Interviewer: What is the target, and where is the site?

Designer: It is a bacterial protein containing a cold-shock domain. The site is a mostly β-strand face mixing aromatic and charged residues.

Interviewer: Here is the target: MNQGTIKRIFRDKGFGFIAADDGREVFFHRSELIGVEMEALSEGDSLTFEVIKGQKGPQAAKIKKT

And the starting antibody Fv: VH: QVQLQQSGAEVKKPGSSVKVSCKASGGTDDFVAISWVRQAPGQGLEWMGGIFPFLGETNYAQKFQGRVTITADESTSTAYMELSSLRSEDTAVYYCAQNFFPGSYGQYWGKGTLVTVSS VL: SYVLTQPPSASGTPGQRVAISCSGSNSNSRKLAAHWYQQLPGAAPKLLIYSNDFTESGVPDRFSGSNSGTSASLAISRLQSEDEADYYCAAYDLRLDVIVFGGGTKVTVL

How should I read the results?

Designer: Structures and outcomes alike come from a model's predictions of each interface, not from measurement. Numbering is sequential along each chain. Antibody residues are marked heavy or light, and the rest are the target's.

Interviewer: Heavy F100, in CDR-H3, rests against F27 and K56. What does heavy F100→N do?

Designer: It outperforms the start in silico and becomes the running best. Asparagine only grazes K56, so perhaps a smaller, polar residue lets the loop settle better.

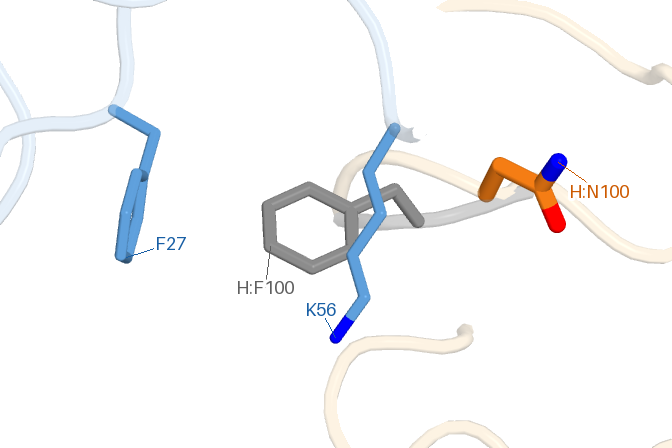
Heavy F100→N beside F27 and K56, with the old side chain gray, the new orange and target residues blue. In every panel, a dashed line is a polar contact in that particular model; the text goes by what most predictions agree on, which may be fewer bonds.

Interviewer: Heavy D29, in CDR-H1, touches K56. What about heavy D29→F?

Designer: That mutant ranks lower. The ring finds no lasting partner, and an acid probably suits the nearby lysine better.

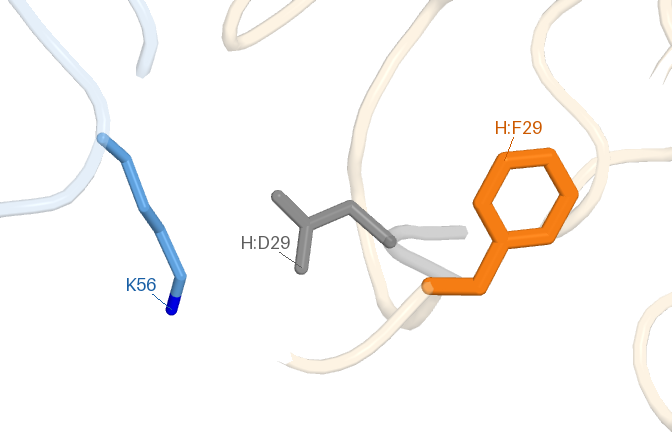
Heavy D29→F, with K56.

Interviewer: And heavy F101→W, where CDR-H3 meets F17 and E25?

Designer: It underperforms. Tryptophan keeps both partners, hydrogen-bonds to E25 and reaches K56, G57 and P58, so the contacts don't explain the drop.

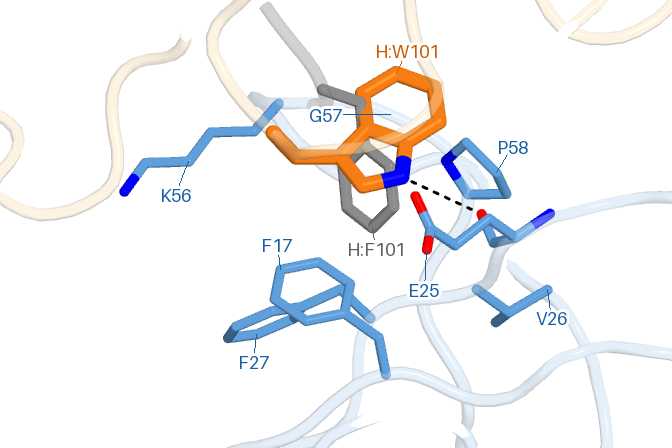
Heavy F101→W among F17, E25, K56, G57 and P58.

Interviewer: What if heavy F101→E replaces that same ring?

Designer: It ranks far lower. Glutamate forms a salt bridge with K56 but leaves F17 and E25. Taken together, the two swaps suggest a preference for a ring of phenylalanine's size.

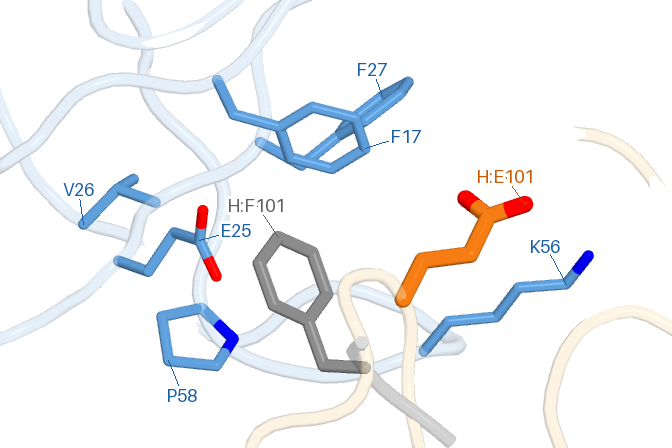
Heavy F101→E near F17, E25 and K56.

Interviewer: Heavy F54, in CDR-H2, has no consistent partner in the running best. How does heavy F54→E fare?

Designer: It underperforms in silico. Glutamate merely brushes K13, and may be too polar for the aromatic surface nearby.

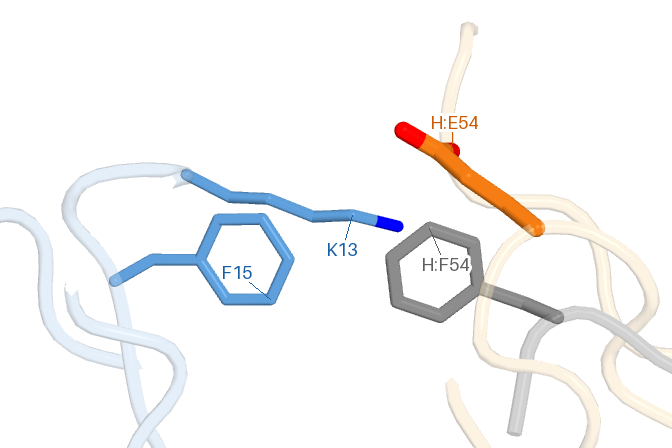
Heavy F54→E, with K13 and F15.

Interviewer: Light I99, in CDR-L3, also lacks a regular contact. What about light I99→T?

Designer: This ranks higher and is carried forward. Threonine makes no lasting contact either, but heavy F31 gains F10 and F17, and heavy P102 gains K56, while some other contacts lapse. The effect is presumably indirect.

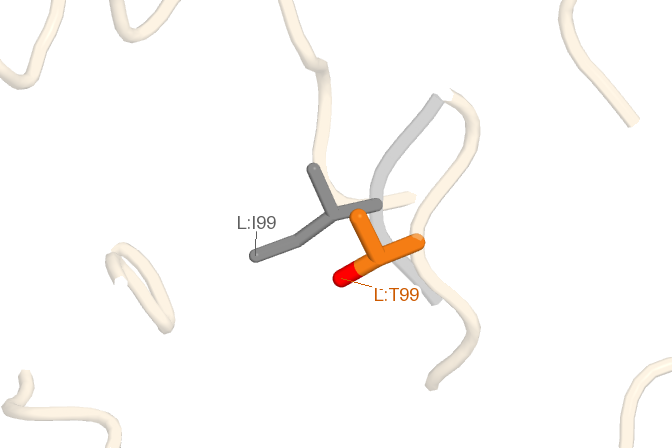
Light I99→T, with no target residue close enough to draw.

Interviewer: Light S51, in CDR-L2, sits against P58. What happens with light S51→R?

Designer: It underperforms by a wide margin. The predicted placement is too uncertain to read contacts from, though arginine may simply be too long here.

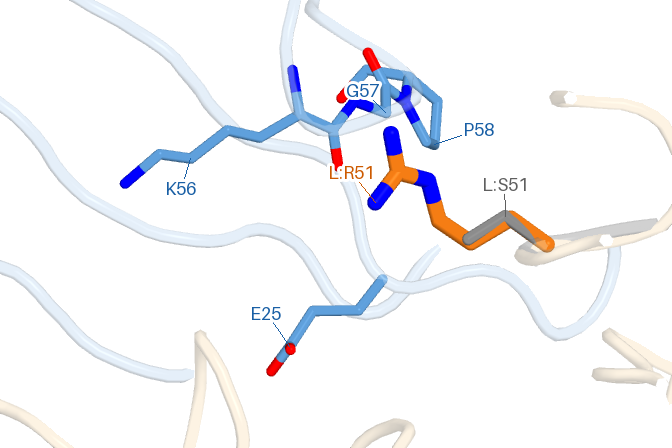
Light S51→R laid onto the earlier pose, near E25, K56, G57 and P58.

Interviewer: Light Y50, a framework residue, leans on K56. And light Y50→E?

Designer: The mutant ranks lower. Glutamate pairs with K53, but the binder shifts and heavy F31 loses F10 and F17. The salt bridge apparently doesn't repay that rearrangement.

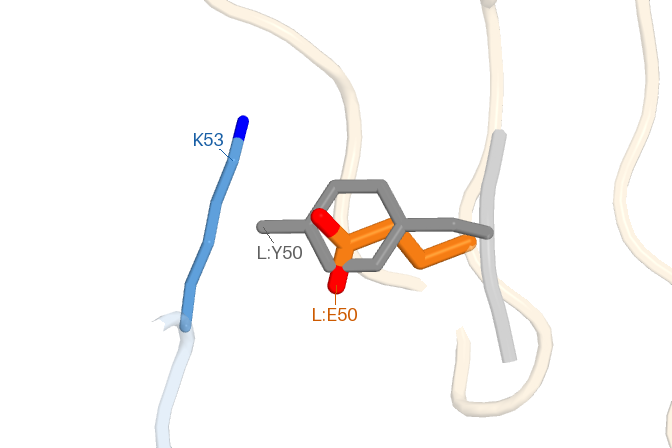
Light Y50→E beside K53, with the old binder laid onto the new pose.

Interviewer: Heavy N100 just grazes K56. What does heavy N100→L give?

Designer: A much lower rank. Leucine lies against K56, while heavy F31 and heavy F54 lose aromatic partners. Since phenylalanine also trails asparagine, hydrophobic bulk seems unwelcome here.

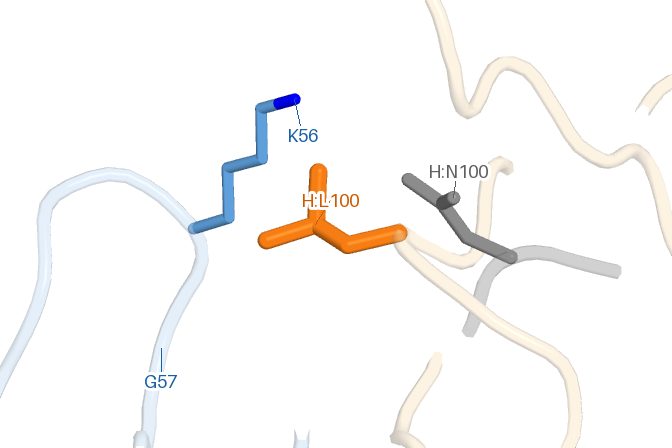
Heavy N100→L, with K56 and G57.

Interviewer: Back at the tyrosine against K56, what about light Y50→N?

Designer: It underperforms heavily. Asparagine only skims G57. Both replacements suggest that the ring is a useful support for the lysine's long side chain.

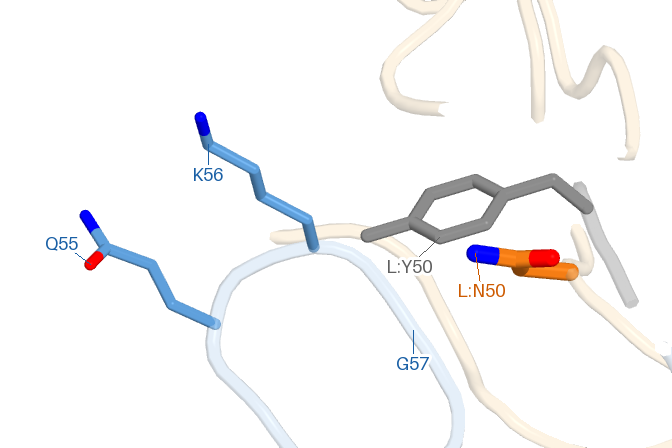
Light Y50→N near Q55, K56 and G57.

Interviewer: Heavy G103, in CDR-H3, hydrogen-bonds to E25 through its backbone. How does heavy G103→F compare?

Designer: It ranks lower. The bond gives way to a glancing touch on E25. Glycine probably lets the backbone approach closely.

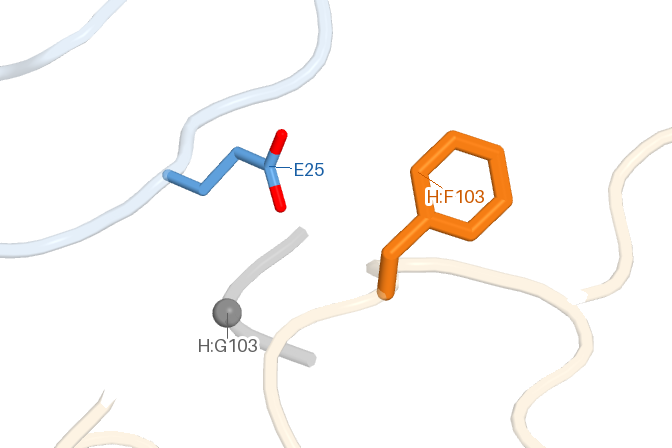
Heavy G103→F beside E25, with the old binder laid onto the new pose.

Interviewer: Heavy F31, in CDR-H1, nestles against F10 and F17. And heavy F31→M?

Designer: That swap ranks far lower. Methionine touches F15 and F17 but misses F10. A flexible chain seems a poor substitute for a flat ring among these aromatics.

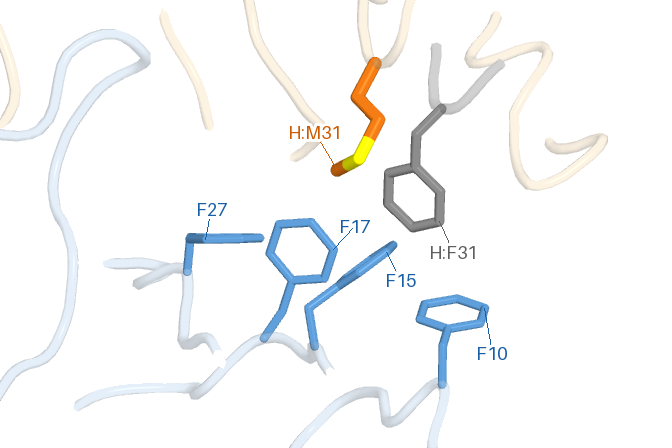
Heavy F31→M among F10, F15, F17 and F27.

Interviewer: Light R30, in CDR-L1, brushes A20 and D21. What about light R30→K?

Designer: It ranks about level, so the running best keeps arginine. Lysine holds no regular contact, suggesting that this edge contributes little.

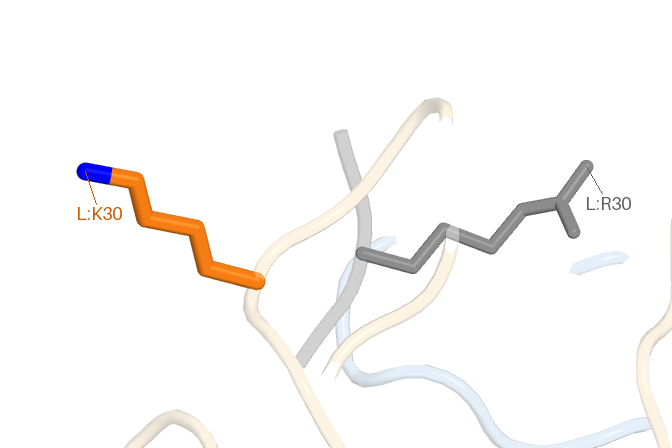
Light R30→K, with the old binder laid onto the new pose and no target residue in range.

Interviewer: Light D97, in CDR-L3, forms salt bridges with K7 and R8. What does light D97→F do?

Designer: It greatly underperforms in silico. The ring rests on R8, but both bridges vanish, and losing that charge pairing is the likely cost.

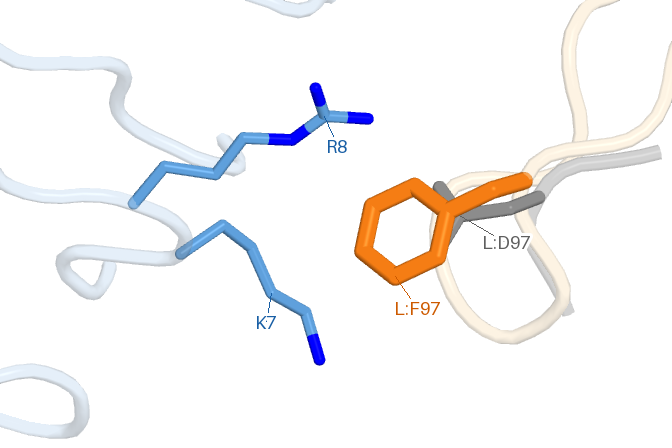
Light D97→F, with K7 and R8.

Interviewer: Light N52, in CDR-L2, scarcely reaches R24. How about light N52→H?

Designer: It outperforms the running best and takes its place. Histidine lies against D22 and R24, and heavy P102 gains P58. The larger polar ring plausibly fills space that asparagine leaves open.

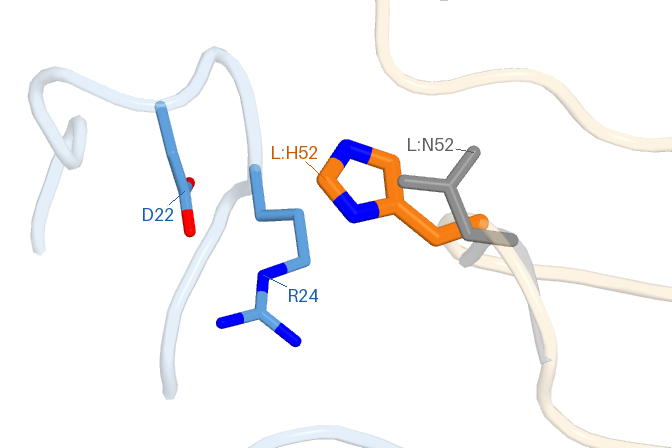
Light N52→H beside D22 and R24.

Interviewer: Light Y92, in CDR-L3, has only faint contact with K7 and E25. And light Y92→Q?

Designer: It ranks much lower. Glutamine keeps those faint contacts, but heavy P102 loses K56, G57 and P58. Tyrosine may brace the neighbouring loops.

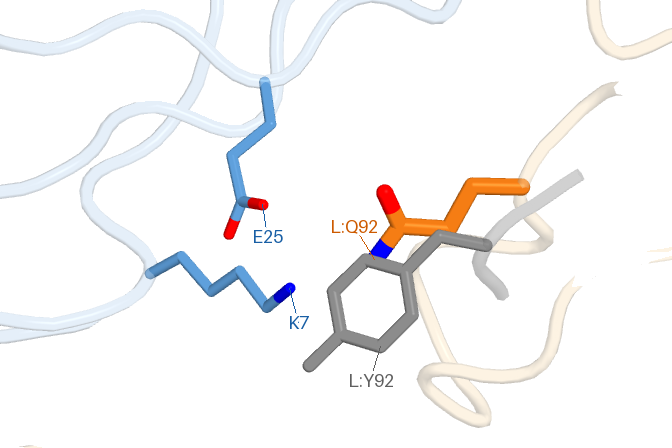
Light Y92→Q, with K7 and E25.

Interviewer: Heavy P102, in CDR-H3, touches F17, E25 through F27, and K56 through P58. What comes of heavy P102→Y?

Designer: The mutant underperforms. Tyrosine keeps only F17 and F27, and the hydrogen bonds from heavy G103 and heavy Y105 disappear, as does heavy D29's salt bridge. Compact, rigid proline probably both fits the surface and shapes the loop.

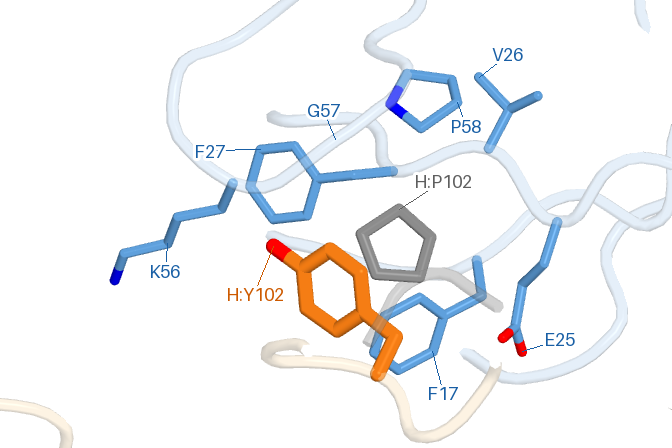
Heavy P102→Y among F17, E25, F27, K56 and P58.

Interviewer: Which design is best overall?

Designer: The one combining heavy F100→N, light I99→T and light N52→H. It ranks far higher than the start, with a confidently predicted interface.

Its sequence is: VH: QVQLQQSGAEVKKPGSSVKVSCKASGGTDDFVAISWVRQAPGQGLEWMGGIFPFLGETNYAQKFQGRVTITADESTSTAYMELSSLRSEDTAVYYCAQNNFPGSYGQYWGKGTLVTVSS VL: SYVLTQPPSASGTPGQRVAISCSGSNSNSRKLAAHWYQQLPGAAPKLLIYSHDFTESGVPDRFSGSNSGTSASLAISRLQSEDEADYYCAAYDLRLDVTVFGGGTKVTVL

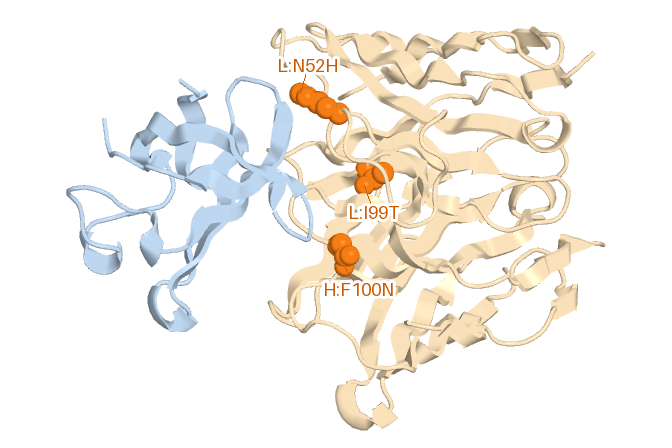
The final complex, with the target pale blue, the binder pale orange and side chains changed from the start as orange spheres.

Interviewer: What does this target want from a binder?

Designer: The predictions favor phenylalanines at heavy 31, 54 and 101 over the aromatic patch of F10, F15 and F17. Heavy P102 sits at the centre, with heavy G103 offering its backbone to E25. Acids meet the basic residues: light D97 at K7 and R8, heavy E57 at R8, and heavy D29 at K56.

Around these, they favor asparagine at heavy 100, threonine at light 99, histidine at light 52, and tyrosines at light 50 and 92. They disfavor extra bulk at heavy 100 through 103 or light 51, acids in place of the interface rings, and rings in place of the paired acids.